User: Which surface of the ubiquitin-like protein pmt3/smt3 from Euphorbia lathyris does this antibody Fv cover?

Target: MESRTKDPDIQRLTIRVKTQDGNLRNYMINKHTLISKLLQNHCQRIDRDYRTVVFLINGERFDQKKTPAQLNLRNNAVIEAFVHMEGGGGINSSF

Starting Fv: VH: QVQLQESGPGLVKPSQTLSLTCTVSAYSSKKVYLWNWIRQHPGKGLEWIGYILGGRLPYYNPSLKSRVTISRDTSKNQFSLKLSSVTAADTAVYYCARRKSMETFDSWGQGTTLTVSS VL: DIQMTQSPSSLSASVGDRVTITCRASQNVSNSLAWYQQKPGKVPKPLIYSASNLQSGVPSRFSGSGSGTDFTLTISSLQPEDVATYFCHQNFVWPHTFGAGTKLELK

Computed backbone of the complex, before any changes:
Amino acid sequence: MESRTKDPDIQRLTIRVKTQDGNLRNYMINKHTLISKLLQNHCQRIDRDYRTVVFLINGERFDQKKTPAQLNLRNNAVIEAFVHMEGGGGINSSF
Amino acid sequence: QVQLQESGPGLVKPSQTLSLTCTVSAYSSKKVYLWNWIRQHPGKGLEWIGYILGGRLPYYNPSLKSRVTISRDTSKNQFSLKLSSVTAADTAVYYCARRKSMETFDSWGQGTTLTVSS
Amino acid sequence: DIQMTQSPSSLSASVGDRVTITCRASQNVSNSLAWYQQKPGKVPKPLIYSASNLQSGVPSRFSGSGSGTDFTLTISSLQPEDVATYFCHQNFVWPHTFGAGTKLELK
Repeated sequence: MESRTKDPDIQRLTIRVKTQDGNLRNYMINKHTLISKLLQNHCQRIDRDYRTVVFLINGERFDQKKTPAQLNLRNNAVIEAFVHMEGGGGINSSF
Repeated sequence: QVQLQESGPGLVKPSQTLSLTCTVSAYSSKKVYLWNWIRQHPGKGLEWIGYILGGRLPYYNPSLKSRVTISRDTSKNQFSLKLSSVTAADTAVYYCARRKSMETFDSWGQGTTLTVSS
Repeated sequence: DIQMTQSPSSLSASVGDRVTITCRASQNVSNSLAWYQQKPGKVPKPLIYSASNLQSGVPSRFSGSGSGTDFTLTISSLQPEDVATYFCHQNFVWPHTFGAGTKLELK
């Protein structure tokens, strides 16, 4: 593997995922990797079904089949995750 | 500019169910909003009651969960609050409010006073 | 539930004074704190989000600081139109909660 000491993470950025219950997780991702990969990994880590979680950027739905570069995300961008809360109403991403 | 307006009875007897409706006008956005109910007790701060996300996903303050129902009628641009088994402790000004994501309540109705009196 | 304790509960100040209002959370809320202004007979309006970010249209004399459990709203030079009750609101730990408010009056 060639040395990358002068250019190790120029293609990577930190994405922060914040849930309504106060959970905040940071992820390093290549800006050309599909954001859905990060979101699915996040759901796996919090033991939730990816299909049941609503993800927003600045209050908007976004195309999760795009990369951070295609979404024009900057370092430390925040993705908001709304998960099902026990004792509350159900979560369904579309009705 | 979005506008919210509460409507409801003003006076309710103990043990009855309060029913309030918030009418939303001038709304056009692809943003996903949380449609909230918040109340303000006399001489006290604000208490969040609950919201509805995505038109059908309600979330409630655990302290009120057993008595609260929030629903939305998208065909009428309305969302509603029902609070059962009211007591004098439920006397407050009730606001509907729009929240953009997890940040702030950027639009509020004018509030409607509910008095619970025997 | 996280309790939000505001200090002072009321204060009087003169036009031009520097005013400081504090808010303390019973648990760490990171920087997920907002400040609202409620003028008499009016609905609350947002001033500050994420502890220190000024809401659009809010005069620059308002600023917010703090993180974790201790937060401050500052008015650098009080104006007559700033007479209001100020509330903090944490949106980090569910359920999200408000402070009881600080009533600000002119001397």

Reply: It covers a face of strands and loops, where hydrophobic Leu56 and Phe82 lie among charged Lys18, Glu60, Arg61 and Glu80, and extends past Met85 onto a glycine-rich tail. All structures and binding outcomes here are computed predictions, with no assay behind them.

Numbering is sequential along each chain and follows no antibody scheme. Binder residues are marked heavy or light, and all others belong to the target.

User: What does heavy P58T do?

Reply: Predicted binding is stronger, and this variant becomes the current lead. In CDR-H2, heavy Pro58 only grazes Gly88, whereas threonine hydrogen-bonds to the backbone of Gly89. Glycines offer little besides backbone, so a small hydroxyl-bearing side chain plausibly suits the tail. Light Val93 also gains contact with Asp21, and light Trp94 a backbone hydrogen bond with Gln20.

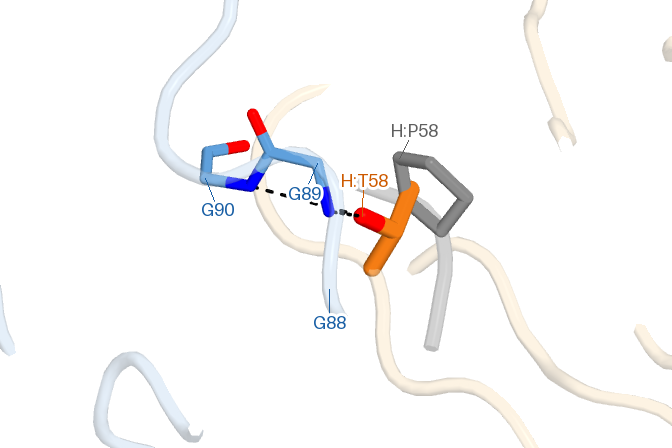
Heavy P58T beside target Gly88, Gly89 and Gly90, with the old side chain gray, the new one orange and target residues blue. Throughout, dashed lines are the polar contacts of just the one model drawn; the text counts only contacts that most of the models share.

User: What about heavy L53F + L57V + Y60N?

Reply: The calculation strongly disfavors it. In the current lead's CDR-H2, heavy Leu53 rests against Val54 and Phe82, heavy Leu57 against Phe82 and His84, and heavy Tyr60 along Gly87 and Gly88. The variant cannot be placed reliably on the target, so its contacts are unknown. Reshaping both leucines may spoil the fit around Phe82, but no substitution can be blamed individually.

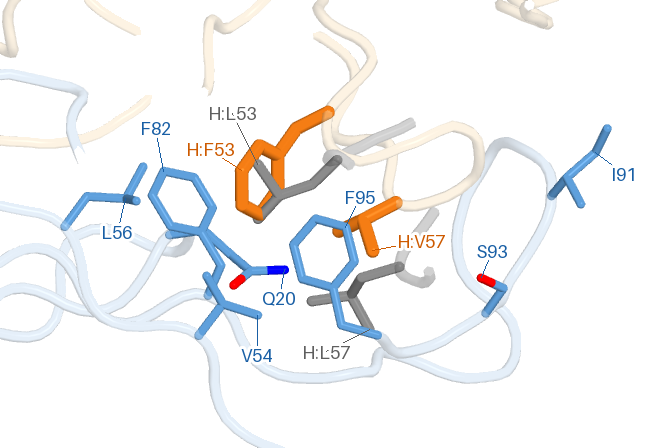
Heavy L57V and L53F, with target residues including Val54, Leu56 and Phe82.

User: And heavy Y60K alone?

Reply: The modelled interaction gets weaker. The ring of heavy Tyr60 lies against Gly87 and Gly88, while lysine merely brushes Gly87 through Gly89. A flat ring probably covers exposed backbone better than a flexible, charged chain does.

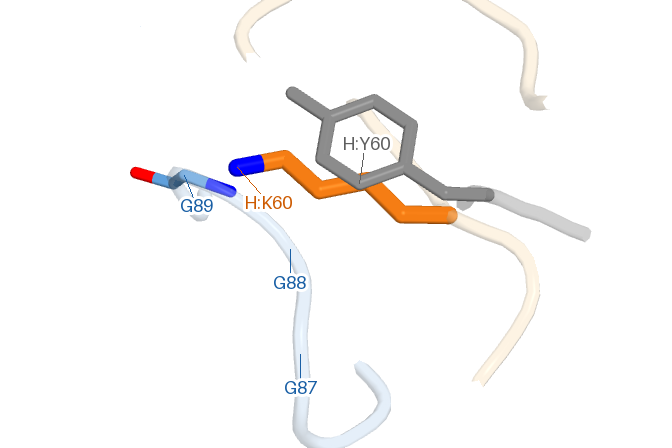
Heavy Y60K near target Gly87, Gly88 and Gly89.

User: How does heavy K31Y + heavy Y60F + light V93A fare?

Reply: It is favored by the calculation and becomes the current lead. In CDR-H1, heavy Lys31 gives up its salt bridge to Glu60, but the tyrosine settles against Gly59 and Glu60, and neighboring heavy Lys30 takes over the charge pairing. Heavy Phe60 keeps a ring on the tail, now at Glu86 and Gly87. In CDR-L3, light Ala93 makes only faint contact where valine sat against Asp21 and Gly22. Adding a ring while preserving a salt bridge could explain the gain, though the credit belongs to the set.

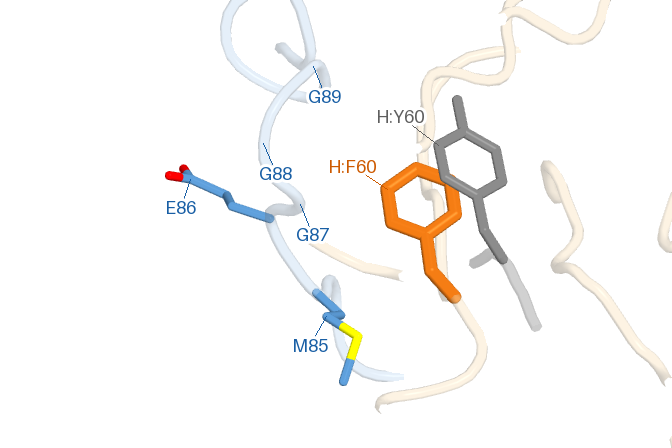
Heavy Y60F alongside target Met85 through Gly89.

User: What happens with heavy V32D?

Reply: Predicted binding is weaker. In CDR-H1, heavy Val32 nestles against Leu56 and Arg61 and shares a backbone hydrogen bond with Gly59. Aspartate forms a salt bridge with Arg61 but loses Leu56 and the Gly59 bond. The binder shifts, making new contacts elsewhere while breaking the salt bridge between heavy Lys30 and Glu60. A charge seems a poor exchange for nonpolar contact beside Leu56.

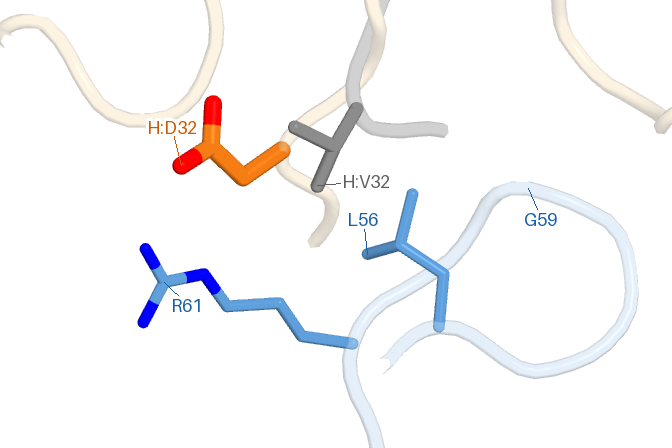
Heavy V32D with target Leu56, Gly59 and Arg61.

User: What is the result for heavy V32I + E103R?

Reply: The pair is disfavored by the calculation. Heavy Ile32 retains valine's contacts with Leu56, Arg61 and Gly59. In CDR-H3, heavy Glu103 has no consistent partner, whereas arginine hydrogen-bonds to Asn58. Nothing is visibly lost, so the contacts do not explain the decline.

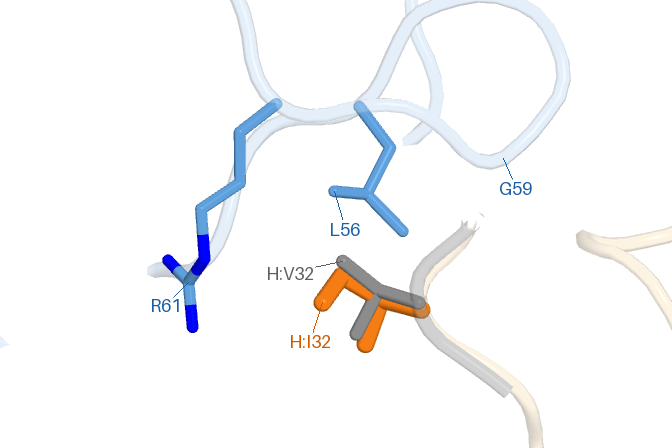
Heavy V32I with target Leu56, Gly59 and Arg61.

User: And heavy T58I + M102S?

Reply: The modelled interaction weakens. In the current lead, heavy Thr58 hydrogen-bonds with His84 and Met85; isoleucine, lacking a hydroxyl, only skims the tail. In CDR-H3, heavy Met102 spans Lys18, Gln20, Glu80 and Phe82, while the shorter serine just reaches Glu80. Either loss could account for the result.

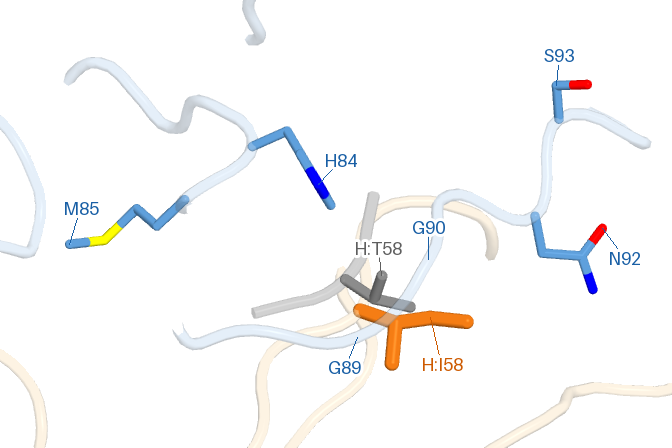
Heavy T58I, with target residues including His84, Met85, Gly89 and Gly90.

User: What does heavy V32I + R56T give?

Reply: Predicted binding is probably weaker, though this is uncertain. Heavy Ile32 keeps Leu56 and the Gly59 bond but loses valine's contact with Arg61. In CDR-H2, long heavy Arg56 lies against Ser94 and Phe95 at the tail's end, whereas threonine only grazes Ile91. Light Asn91 gains a backbone hydrogen bond to Lys18, apparently too little to compensate. The current lead stays.

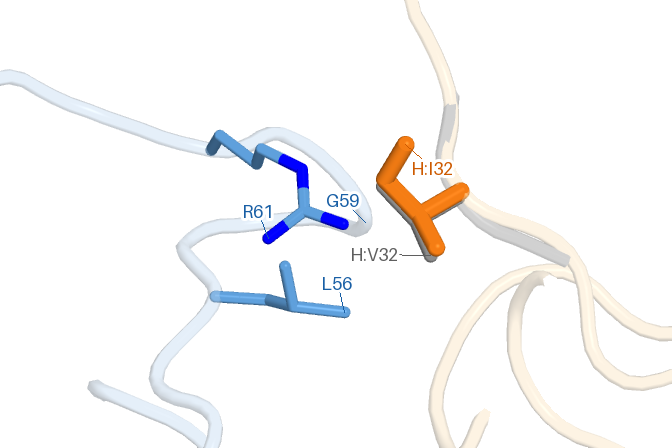
Heavy V32I beside target Leu56, Gly59 and Arg61.

User: How about heavy Y59K + light W94Y?

Reply: The modelled interaction gets much weaker. Heavy Tyr59 in CDR-H2 and light Trp94 in CDR-L3 both press against Gln20. Heavy Lys59 keeps only the contact with Met85, and light Tyr94 only the backbone hydrogen bond with Gln20. The binder also moves, separating heavy Leu53 from Val54. Uncovering Gln20 from both sides may be the cost, but the substitutions cannot be judged separately.

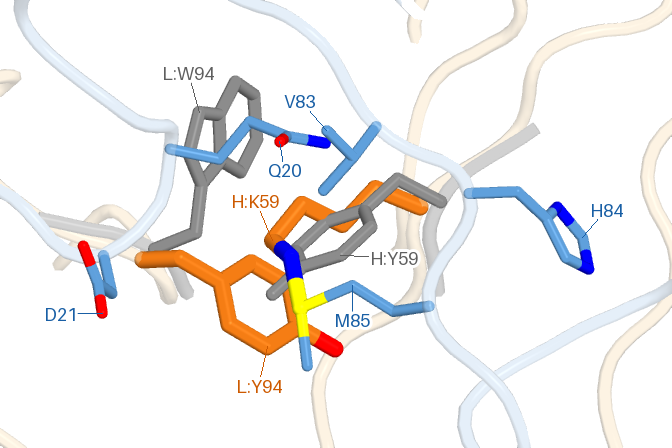
Heavy Y59K and light W94Y around target Gln20, Asp21, His84 and Met85.

User: What comes of heavy Y31P + V32H?

Reply: Predicted binding is far weaker. Heavy Pro31 has no lasting contact where tyrosine covered Gly59 and Glu60. Heavy His32 touches Gly59, Glu60 and Arg61, but lacks valine's contact with Leu56 and its backbone hydrogen bond. Heavy Lys30 also loses its close fit against Glu60. Proline's rigidity and histidine's polar bulk may both disturb CDR-H1, and gains elsewhere, such as heavy Tyr51 meeting Phe82, do not offset this.

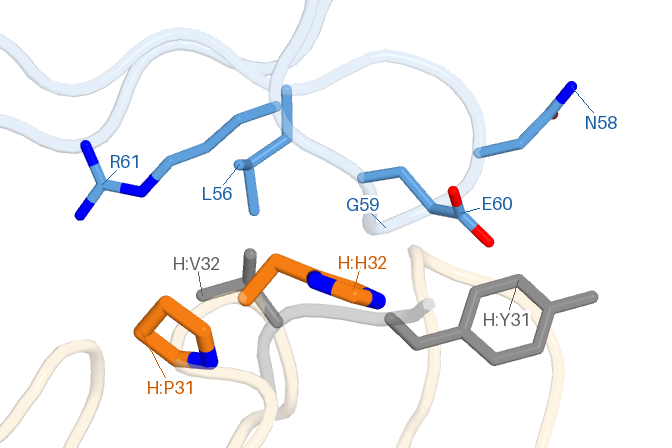
Heavy V32H and Y31P with target Leu56 and Asn58 through Arg61.

User: And heavy L57F + T58D?

Reply: The calculation disfavors this variant. Heavy Phe57 keeps leucine's contacts with Val54, Val83 and His84, but trades Phe82 for Thr52. Heavy Asp58 loses threonine's hydrogen bonds to His84 and Met85, and heavy Phe60 leaves Gly87. Aspartate's side chain cannot donate a hydrogen bond as a hydroxyl can, which may matter here, as may the loss of Phe82.

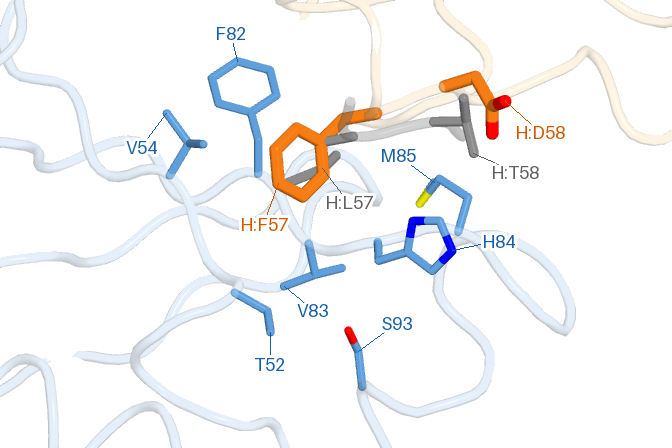
Heavy L57F and T58D with target Thr52, Val54 and Phe82 through Met85.

User: What about heavy Y59N + light S30Y?

Reply: The modelled interaction gets stronger, making this the current lead. Heavy Tyr59 leans on Gln20 and Met85, whereas asparagine fits against His84 and Met85 and hydrogen-bonds to the backbone of Val83 and Met85. Its amide can both donate and accept, which suits exposed backbone. Heavy Arg56 gains contact with Ile91 and hydrogen bonds to the backbone of Arg51 and Asn92, while heavy Phe60 loses Gly87. In CDR-L1, neither light Ser30 nor light Tyr30 steadily touches the target, so the asparagine is the likelier cause, although it is not tested alone.

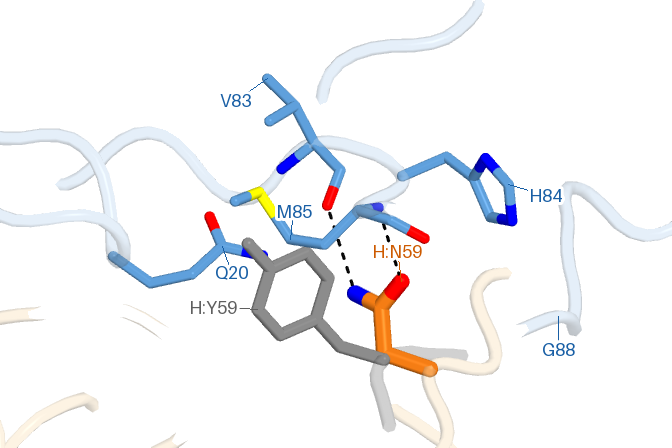
Heavy Y59N with target Gln20, Val83, His84, Met85 and Gly88.

User: What does the reversal heavy F60Y do?

Reply: Predicted binding is weaker. Heavy Phe60 now lies against Gly88 and Gly89, but tyrosine makes no persistent contact. Heavy Arg56 also lets go of Arg51 and Ile91, and heavy Pro62 of Gly87. Tyrosine does reach the tail in earlier designs, so the hydroxyl seems to conflict with this particular arrangement.

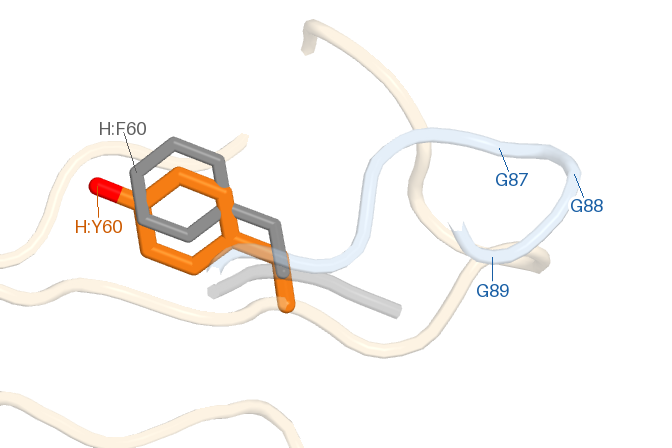
Heavy F60Y near target Gly87, Gly88 and Gly89.

User: How does heavy L57I + M102S compare?

Reply: It is disfavored by the calculation. Heavy Ile57 keeps Phe82 and His84 and adds Val54, but loses leucine's contacts with Val83 and Ile91. Heavy Ser102 hydrogen-bonds to Glu80, giving up methionine's spread over Lys18, Thr19, Gln20 and Phe82. Heavy Tyr51 loses its bond to Gln20, and heavy Arg56 and heavy Thr58 form bonds with His84. Both variants carrying heavy M102S decline, suggesting that methionine's reach matters, though neither isolates it.

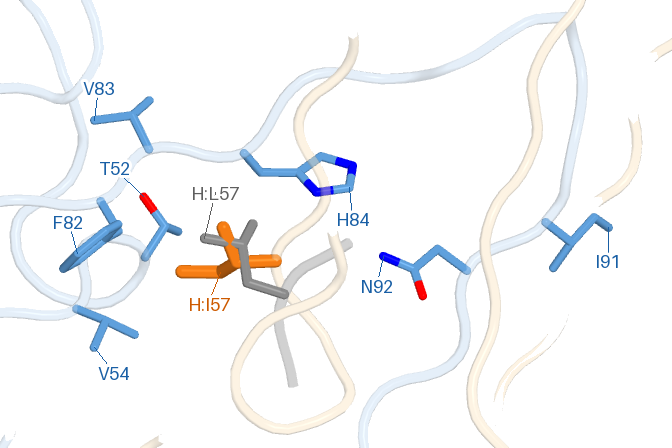
Heavy L57I, with target residues including Val54, Phe82, Val83, His84 and Ile91.

User: And heavy L57I + light S32Y + light H96S?

Reply: Predicted binding is essentially unchanged, and the current lead stays. Heavy Ile57 contacts Val54 and Phe82 but drops Val83, His84 and Ile91, while heavy Arg56 loses Arg51, Ile91 and Asn92. In CDR-L3, light Ser96 lacks histidine's hydrogen bond to the Gln20 backbone. In CDR-L1, however, light Tyr32 rests against Lys18, which serine only brushes, and light Tyr30 reaches Leu24. Gains and losses may cancel.

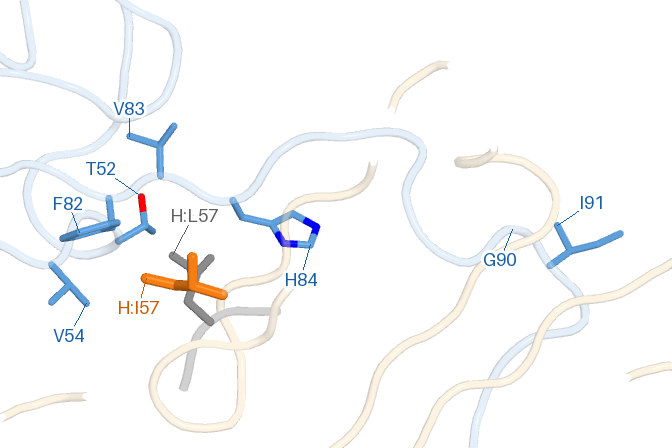
Heavy L57I, with target residues including Val54, Phe82, His84 and Ile91.

User: What does heavy V32D do in this background?

Reply: The modelled interaction again gets weaker. Aspartate forms the salt bridge with Arg61 and this time keeps the backbone bond with Gly59, but still loses Leu56. Light Trp94 also slips off Asp21. Losing Leu56 is common to both aspartate variants, which supports a need for nonpolar contact here.

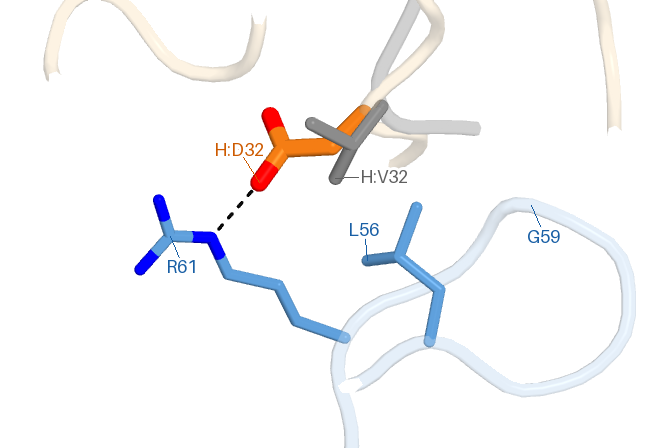
Heavy V32D beside target Leu56, Gly59 and Arg61.

User: What about heavy F60Y + K100R?

Reply: Predicted binding is weaker. Heavy Tyr60 again lacks phenylalanine's contact with Gly88 and Gly89. In CDR-H3, heavy Arg100 only skims Asn58 and Gly59, just as lysine does. Heavy Arg56 loses Ile91 and Asn92, and light Trp94 loses Asp21. Since heavy F60Y is disfavored alone, it may be enough to explain this result.

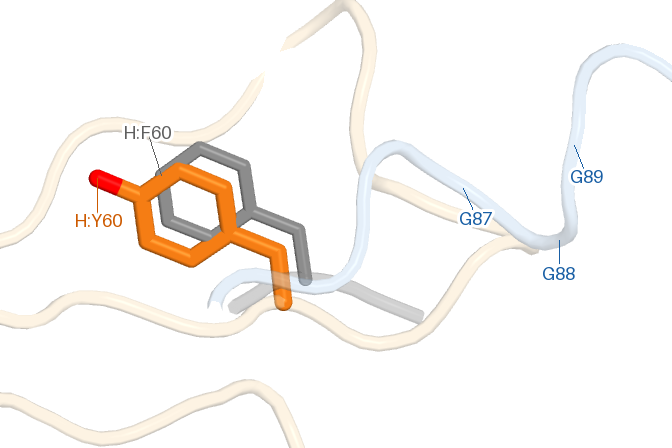
Heavy F60Y beside target Gly87, Gly88 and Gly89.

User: Which design comes out best overall?

Reply: The current lead, carrying heavy K31Y + P58T + Y59N + Y60F and light S30Y + V93A. Its predicted binding is far stronger than the starting Fv's, and its interface is modelled with confidence.

Final Fv: VH: QVQLQESGPGLVKPSQTLSLTCTVSAYSSKYVYLWNWIRQHPGKGLEWIGYILGGRLTNFNPSLKSRVTISRDTSKNQFSLKLSSVTAADTAVYYCARRKSMETFDSWGQGTTLTVSS VL: DIQMTQSPSSLSASVGDRVTITCRASQNVYNSLAWYQQKPGKVPKPLIYSASNLQSGVPSRFSGSGSGTDFTLTISSLQPEDVATYFCHQNFAWPHTFGAGTKLELK

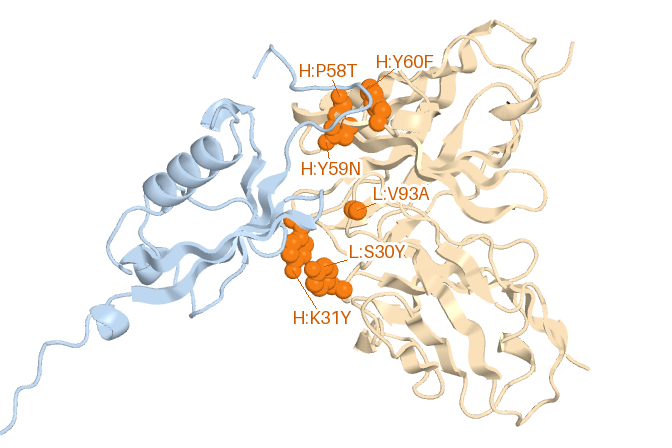
The whole final complex, with the target pale blue, the binder pale orange and side chains that differ from the start as orange spheres.

User: What does this target want from a binder?

Reply: The predictions favor nonpolar side chains over the exposed strands: heavy Val32 at Leu56, heavy Leu34, Leu53 and Leu57 around Phe82, and long heavy Met102 reaching from Lys18 to Phe82. Along Val83 through Gly90, they favor small hydrogen-bonding side chains at heavy 58 and 59, threonine and asparagine, followed by phenylalanine at heavy 60 against the glycines. Heavy Arg56 also holds the tail, although tail contacts vary between designs and deserve caution.

At the edges, the favored design places heavy Lys30 and Tyr31 at Glu60, and light Trp94 over Gln20, Asp21 and Met85. Some of these preferences rest on combined substitutions or on contacts alone.

The clearest things to avoid, by the calculation, are aspartate at heavy 32 despite its salt bridge, lysine at heavy 60, and tyrosine there in the final background. Variants that shorten heavy Met102, replace heavy Thr58 with isoleucine or aspartate, or reshape both CDR-H2 leucines together are also disfavored.